# Tuning a minibinder against a DUF86 domain-containing protein

The binder covers a patch of helices and loops on its target, a DUF86 domain-containing protein, where hydrophobic side chains lie among charged ones and exposed backbone.

Target sequence: MRREYKLFIQDILDSIKEIEEFVGDMDFNEFYSDRKTRSAVVLKIEIIEEATKNIPKEIKAKYKGLPWKNMAGMRDKTSHFYFGIDYKIVWNVIKKRLPEIKSEVENILKEMEKHKRNISCRNGFDKVPNKNKKEKKGKLPP

Starting binder: MSEEEIEEKIEELFKEFGFSERLSKELRKKYPNPAELLNYLMNLKYFLGTKEDRIEVAEEAVQ

In silico complex, binder last:
């Protein structure tokens, strides 16, 4: 559904924020030793991947700054041979990848809010010349 | 999965990631068990979205 893609983008942002909250100011050794936190983080990363798969391809084409194909990655069970998850790689994602994704997702949501305000002044669609304004809404193909 | 299928997949991933022969050899030294190496490479693919990130992380791992 077209309006639901904003909800999936919001799910991505919310999941990143939750990961940040779970990890706080831990270092790697603290993260690795906290089995509940590391499991929760992986679950949230998987939610991000699933939400990405539900975003329509035309939206992904509009926002090429995100690596959409790789965010939806390979989630099937074949990646779980004998040795499971490599938490050093997960740590790199937390510290280096998620902040960049968060910034891009925030920009996308800001753009959607600007278009919603302009659309409510008109017949349900408009263009915004400035890229950042507070307001709501997505696009509307009837 | 047979040992031959594991080795074929490892080589496919090295090529897909753009790993140099040196980096590939260092990873084989770090993970001499092919199933462990494949698991590591699958984790790189699953969690990291670009070749640049995969190379950066793998280089760090062999240092």
């Amino acid at each position: 559904m077209r309006r639901e893609y904003k909800l999936f983008i919001q799910d991505i942002l919310d999941s990143i924020k939750e990961i940040e909250e779970f990890v706080g100011d831990m270092d790697f050794n603290e993260f690795y030793s906290d089995r509940k936190t590391r499991s929760a983080v992986v679950l949230k990363i998987e939610i991000i991947e699933e939400a990405t798969k539900n975003i329509p391809k035309e939206i992904k084409a509009k926002y090429k700054g995100l690596p959409w194909k790789n965010m939806a990655g390979m989630r099937d069970k074949t990646s779980h041979f004998y040795f499971g998850i490599d938490y050093k790689i997960v740590w790199n994602v937390i510290k280096k990848r998620l902040p960049e994704i968060k910034s891009e997702v925030e920009n996308i949501l800001k753009e959607m809010e600007k278009h919603k305000r302009n659309i409510s002044c008109r017949n349900g669609f408009d263009k915004v010349p400035n890229k950042n304004k507070k307001e709501k809404k997505g696009k509307l193909p009837p | 999965m047979s040992e031959e299928e594991i080795e074929e997949k490892i080589e496919e991933l090295f090529k897909e990631f753009g790993f140099s022969e040196r980096l590939s050899k260092e990873l084989r030294k770090k993970y001499p068990n092919p199933a462990e190496l494949l698991n590591y490479l699958m984790n790189l693919k699953y969690f990291l979205g670009t070749k640049e990130d995969r190379i950066e992380v793998a280089e760090e791992a062999v240092q």

Every structure and outcome here is computed, and none has been tested by experiment.

At the start, the binder's third helix lies against target F83 through I89, with binder F47 packed among target I45, I85, I89 and V90. The fourth helix forms salt bridges with target K96 and R97. Each step mutates the binder and is compared with the baseline, the best design so far.

## Step 1: N43P, L48E, V57Q

Would swapping the baseline for the N43P, L48E, V57Q variant improve predicted binding?

Result: No, it is a large setback, and no reliable pose emerges. Binder N43 normally hydrogen-bonds to the backbone of target G84 and D86; proline lacks its amide and can disrupt a helix. L48E puts charge where leucine meets target I89, while V57Q changes a contact with target N92. Any of these could contribute.

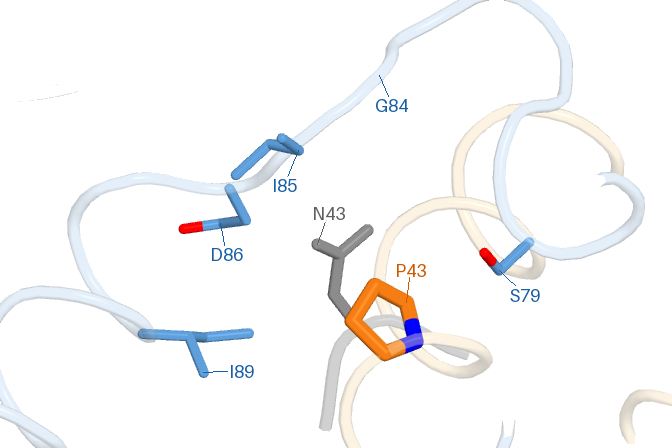
N43P laid onto the earlier pose near target G84, I85 and D86, with the old side chain gray, the new one orange and target residues blue. Here and below, any dashes link polar atoms that lie close in one sampled model; the description keeps to bonds found in a majority of the models.

## Step 2: Y31F, D53E, R54Y

If the binder carried Y31F, D53E and R54Y, would its predicted binding get stronger?

Result: Yes, it would. Binder E53 keeps the aspartate's salt bridge with target R97 and now packs against target N70, plausibly through its longer reach. Position 31 loses a faint touch on target D86, and 54 has no lasting contact before or after. The credit cannot be divided, and all three enter the baseline.

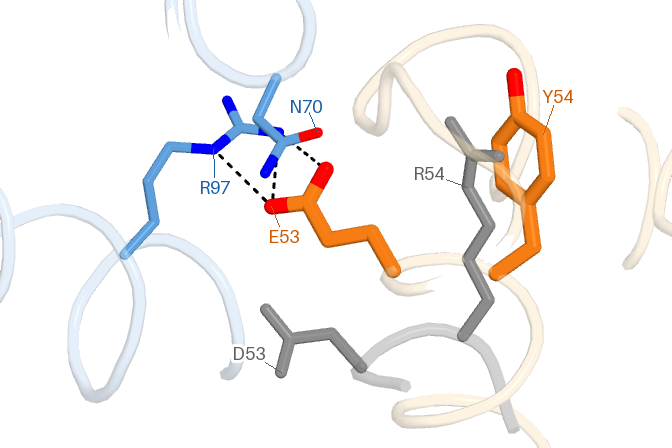
D53E and R54Y, shown with target N70 and R97.

## Step 3: N39Y, G49Q, E60Y

True or false: N39Y, G49Q and E60Y together weaken predicted binding.

Result: True, it becomes much weaker, with no dependable pose. In the baseline, binder N39 hydrogen-bonds to target G84's backbone, E60 hydrogen-bonds to target N92, and loop residue G49 grazes target K69 and N70. Larger side chains may disturb these bonds or crowd the loop.

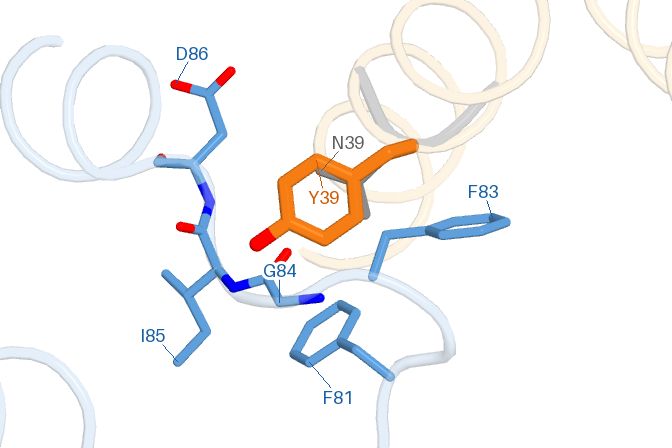
N39Y laid onto the earlier pose near target F83, G84 and I85.

## Step 4: Y46A, V57A

Could Y46A with V57A weaken the modelled interaction?

Result: Yes, it likely weakens it greatly, leaving the pose uncertain. Binder Y46 hydrogen-bonds to target E46 and packs on target M74, whereas V57 only brushes target I89 and N92. Losing the tyrosine is the likelier cause, though it is not isolated here.

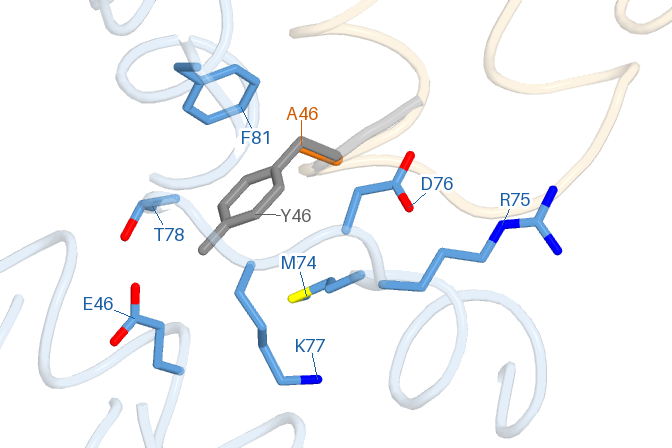
Y46A, shown with target E46, M74 and K77.

## Step 5: E26K, E56D

Would replacing the baseline with the E26K, E56D variant improve predicted binding?

Result: Yes, it is an improvement. Binder position 26 makes no steady target contact either way, and the shorter D56 loses the salt bridge to target K96. The contacts do not explain the gain, but that bridge appears dispensable. Both mutations are kept.

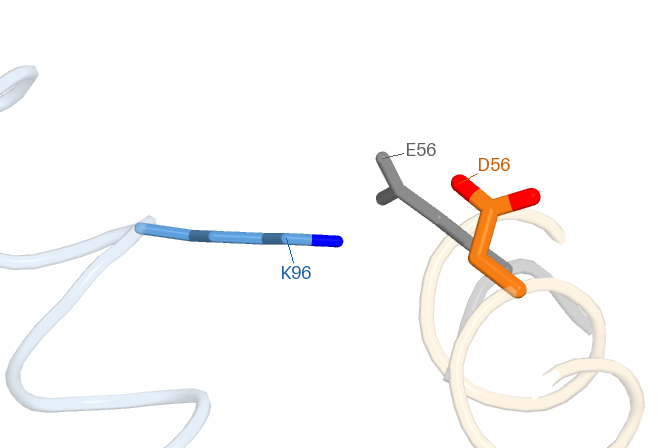
E56D, shown with target K96.

## Step 6: K45R, L48I, E53R

With K45R, L48I and E53R, would the binder be expected to bind more strongly?

Result: No, it would weaken sharply. Binder R53 finds a salt bridge with target E100 but sets a positive charge beside target R97, the glutamate's former partner, so repulsion is a plausible cost. I48 still packs on target I89 and gains a backbone hydrogen bond to R97. Binder R45 only skims target M74, and binder Y46 loses its backbone bond to that methionine.

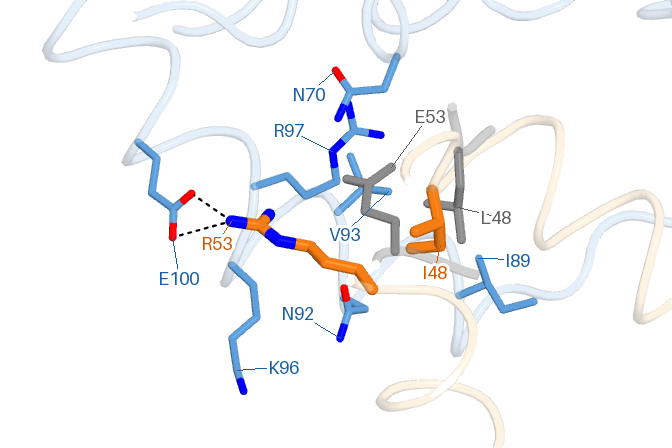
L48I and E53R, shown with target I89, R97 and E100.

## Step 7: Y46F

True or false: Y46F makes this a weaker binder in the prediction.

Result: True, and by a wide margin. The phenylalanine packs on target M74, K77 and F81, but the hydrogen bonds to target E46 and the M74 backbone disappear. Binder F47 also slips off target I45. Only a hydroxyl has been removed, which suggests that it anchors the ring and helps seat its neighbours.

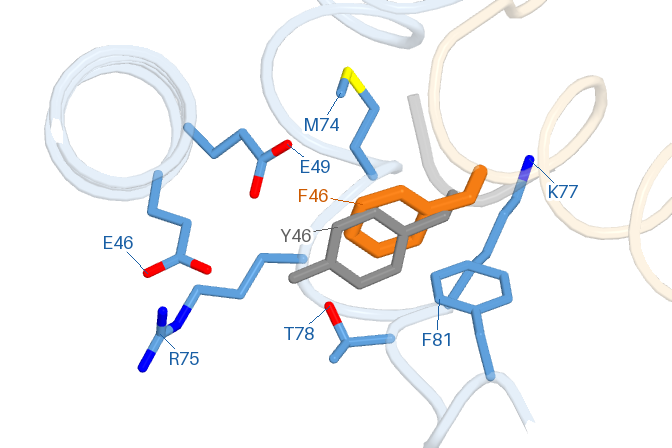
Y46F, shown with target E46, M74, K77 and F81.

## Step 8: K45E

Could K45E weaken the predicted interaction?

Result: Unlikely; it should strengthen it. Binder position 45 packs on target M74 both before and after, so its own contacts do not explain the gain. A negative charge may better suit a surface bearing target K69, K77 and R97, although E45 forms no salt bridge. K45E joins the baseline.

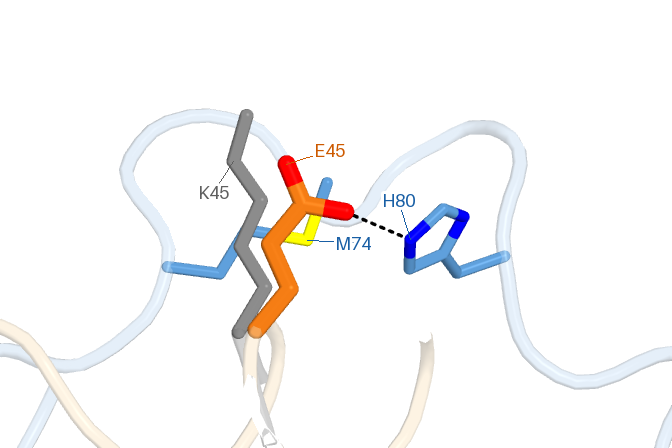
K45E, shown with target M74 and H80.

## Step 9: E45F, Y46H, F47P

Would trading the baseline for the E45F, Y46H, F47P variant improve predicted binding?

Result: No, it is a major setback, without a trustworthy pose. Binder F47 fills a hydrophobic patch formed by target V42, I45, I85, I89 and V90. Proline probably cannot fill it and may distort the helix. The variant also gives up the binder's Y46 hydroxyl and E45 charge.

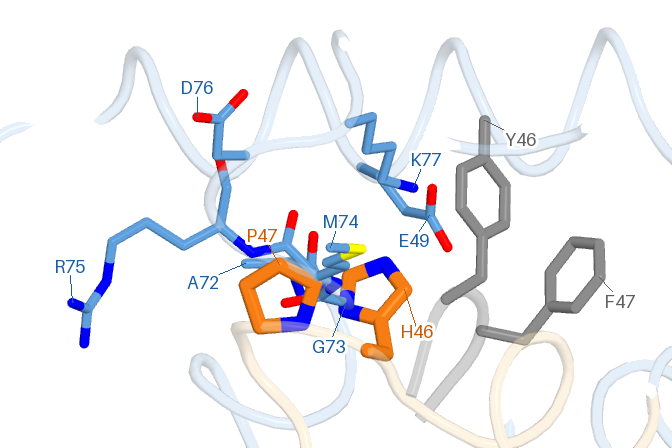
F47P and Y46H laid onto the earlier pose near target E49, M74 and K77.

## Step 10: G49W

If the binder carried G49W, would its modelled binding get stronger?

Result: No, it would weaken considerably. Where glycine hardly meets the target, tryptophan packs on target P67, N70, M71, R97 and I101 and hydrogen-bonds with N70. But the pose shifts: binder A35 and E36 settle on target F83, while binder E45 and Y46 lose contacts with target M74, and F47 loses its backbone bond to target R97. The bulky ring seems to earn its contacts by displacing more useful ones.

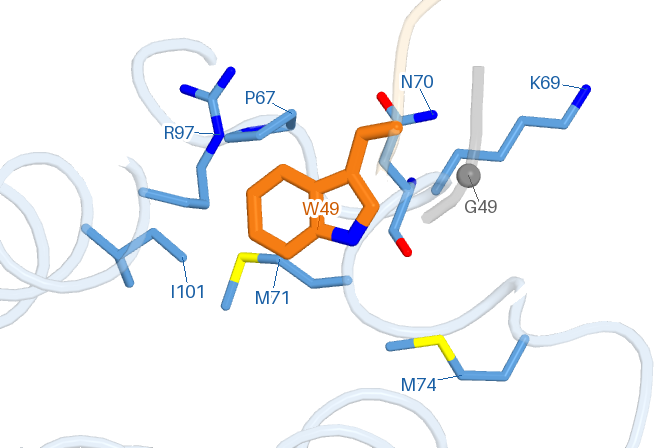
G49W, shown with target P67, N70, M71, R97 and I101.

## Step 11: Y46L, L48I, G49A

True or false: Y46L, L48I and G49A together lower the expected affinity.

Result: True, it drops steeply, and the binder cannot be placed with confidence. Leucine's side chain cannot hydrogen-bond to target E46, which may be cause enough. L48I also reshapes the contact with target I89, and G49A restricts the binder's loop.

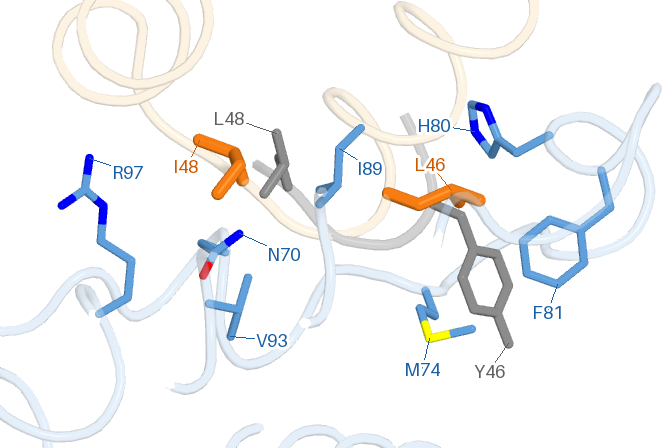
Y46L and L48I, shown with target M74, I89 and R97.

## Step 12: N39R, L48M, E53I

Could N39R, L48M and E53I weaken the computed interaction?

Result: Yes, they likely weaken it severely; no clear pose remains. Isoleucine cannot replace binder E53's salt bridge with target R97. Arginine may be too long to copy N39's bond to the target G84 backbone, and methionine may fit target I89 differently. Their separate effects are unknown.

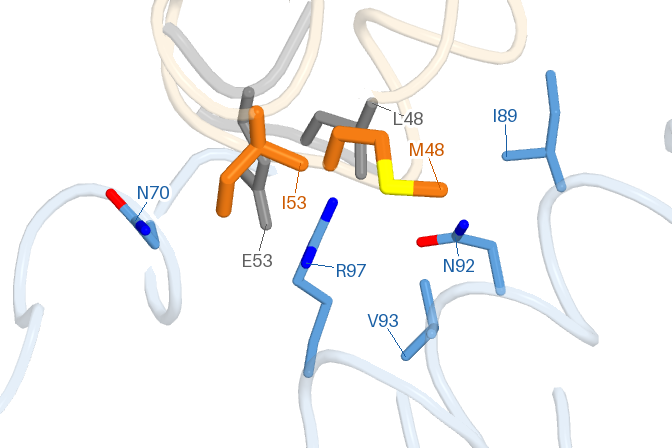
L48M and E53I, shown with target N70, I89 and R97.

## Step 13: Y46D, E53M

Would adopting the Y46D, E53M variant improve predicted binding?

Result: No, it is a large step back, with no settled pose. Aspartate removes the ring that rests on target K77 and could repel target E46. Methionine has no charge to pair with target R97. Either change could unseat the binder.

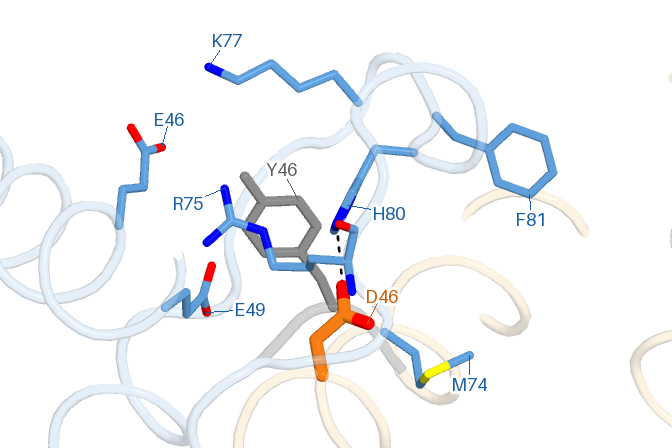
Y46D, shown with target E46, E49 and K77.

## Step 14: M42Q, L44M, V57I

Would M42Q, L44M and V57I make the predicted binding stronger?

Result: No, it would be much weaker. Binder M42 packs on target F83, whereas the polar Q42 only grazes target H80, F81 and Y82. M44 stays on target I89, and I57 packs on target N92 and K96. Binder A35, N39 and N43 gain contacts around target F81 and F83, but binder F47 leaves target I45. That rearranged hydrophobic packing may outweigh the gains.

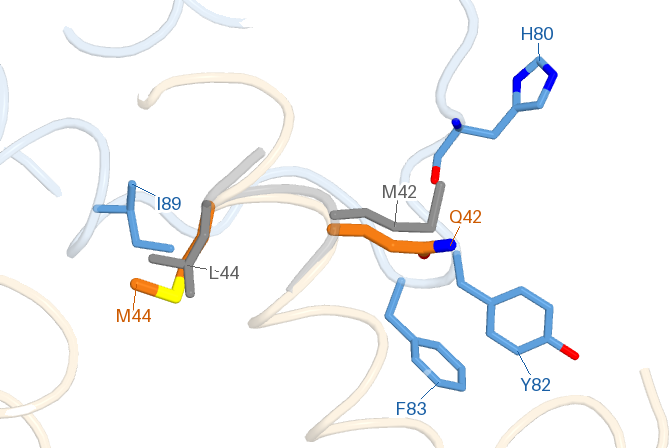
M42Q and L44M, shown with target H80, Y82, F83 and I89.

## Step 15: L48A

True or false: L48A weakens the modelled binding.

Result: True, it becomes far weaker, and the pose is no longer well defined. Binder L48 packs on target I89 from the loop just after the third helix. Alanine is probably too short to cover that surface. As the only mutation, it shows how much the prediction depends on this side chain.

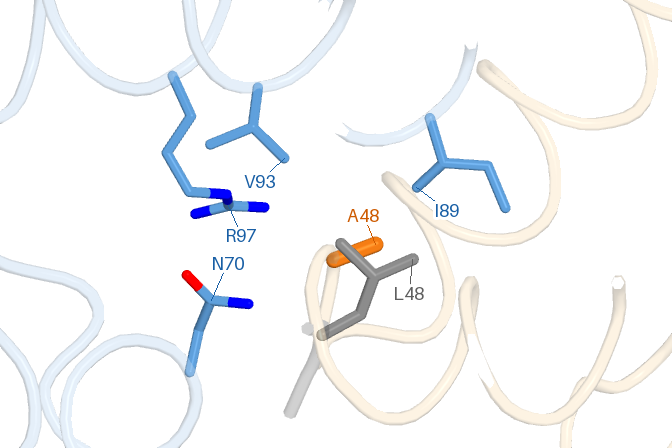
L48A, shown with target I89, V93 and R97.

## Step 16: E4K, Y46K, L48V

Could E4K, Y46K and L48V weaken the expected interaction?

Result: Yes, they likely weaken it a great deal, and no convincing pose is found. Binder E4 has no regular target contact to lose. Lysine could in principle pair with target E46 but lacks tyrosine's ring, and valine may fall short of target I89.

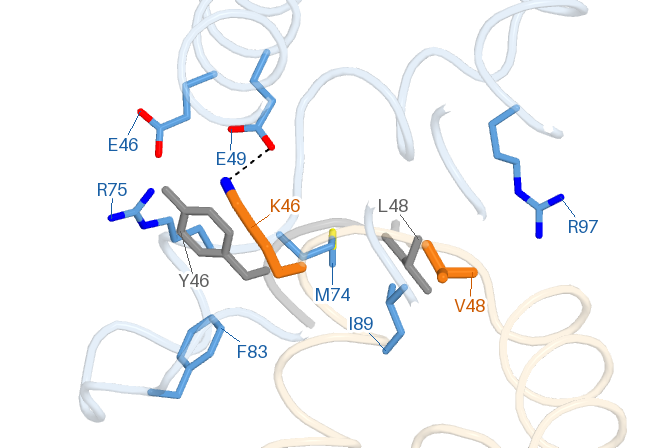
Y46K and L48V, shown with target E46, E49 and I89.

## Step 17: Y46Q, F47A

Would swapping in the Y46Q, F47A variant improve predicted binding?

Result: No, it is a heavy setback, and the placement is unreliable. Glutamine can hydrogen-bond but offers no ring to target K77. Alanine would leave the patch around target I85, I89 and V90 largely unfilled. Losing both aromatic side chains probably strips out the centre of the interface.

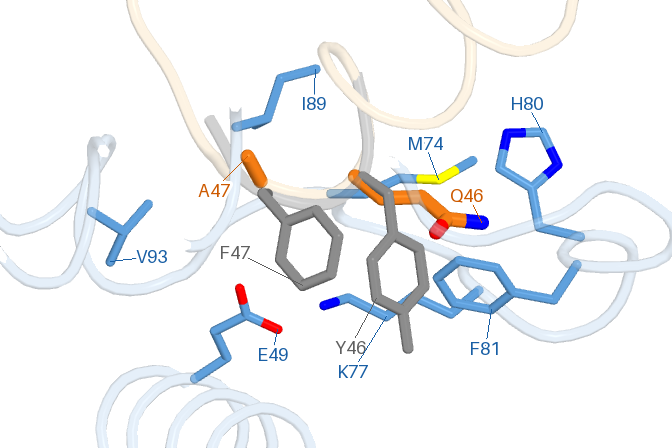
Y46Q and F47A laid onto the earlier pose near target M74, K77 and I89.

## Step 18: E45K, Y46R

If the binder carried E45K and Y46R, would its computed binding get stronger?

Result: No, it would weaken markedly. Binder R46 forms salt bridges with target E46 and E49 and keeps the backbone bond to target M74, but no longer packs on target K77. Binder K45 only brushes target M74 and D76. Binder E53 gains a hydrogen bond to target N70, while F47 loses its backbone bond to target R97. The new salt bridges apparently cannot offset both losing the tyrosine and undoing K45E.

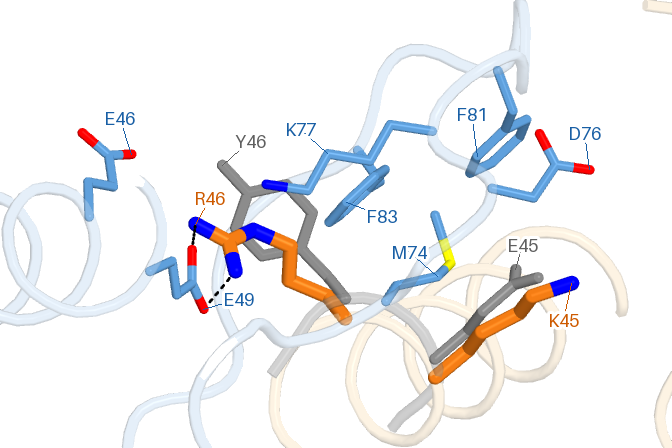
Y46R and E45K, shown with target E46, E49, M74 and D76.

## Step 19: Y46L, E60H

True or false: Y46L with E60H weakens predicted binding.

Result: True, it becomes far weaker, with the pose in doubt. Leucine again lacks the hydroxyl for target E46. Binder E60 hydrogen-bonds to target N92 and pairs with target K96, a salt bridge histidine cannot make. Both losses may matter.

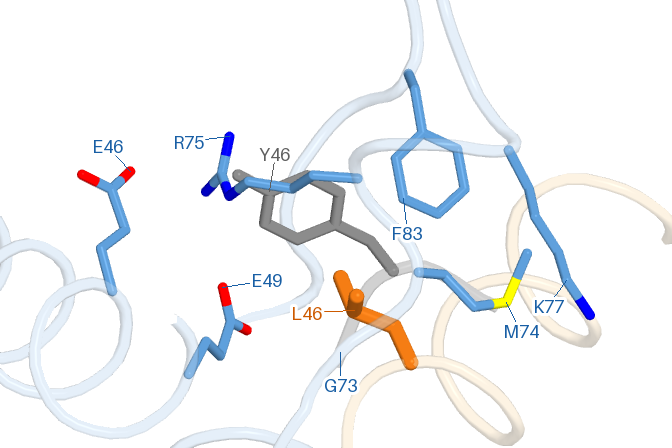
Y46L, shown with target E46, M74 and K77.

## The resulting design

The best design is the baseline from step 8, carrying E26K, Y31F, K45E, D53E, R54Y and E56D. It is predicted to bind far better than the starting binder, with a confidently modelled interface.

Final binder: MSEEEIEEKIEELFKEFGFSERLSKKLRKKFPNPAELLNYLMNLEYFLGTKEEYIDVAEEAVQ

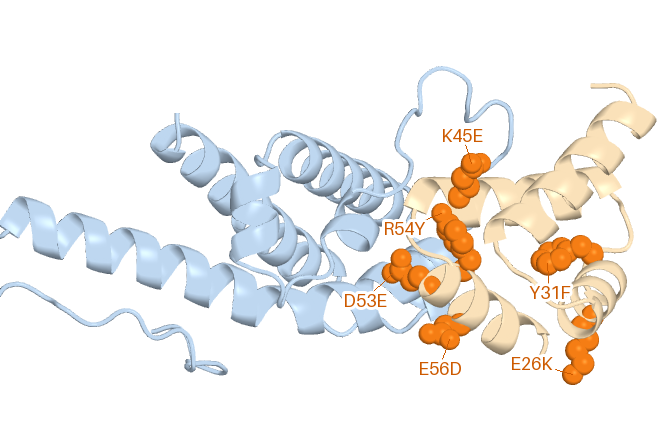
The whole final complex, with the target pale blue, the binder pale orange and side chains that differ from the start as orange spheres.

## What this target wants from a binder

The predictions favor keeping the end of the binder's third helix and the following loop closely fitted. Position 46 wants tyrosine, with its hydroxyl for target E46 and its ring against target K77; even phenylalanine fares poorly. Position 48 wants leucine's bulk against target I89, and glycine at 49 is preferred to a large ring. F47 fills the main hydrophobic patch, supported by Y40 and L44 on target I89 and M42 on target F83, though these are never mutated alone.

Around that core, the predictions favor glutamate over lysine at binder position 45. Evidence from combined mutations also supports glutamate at 53 for target R97, glutamate at 60 for target N92 and K96, and asparagines at 39 and 43 for the backbone of the target's G84–D86 loop.

Avoid proline in the contact helix, positive charge facing target R97, trimming the core side chains, and bulk that adds contacts by shifting the pose.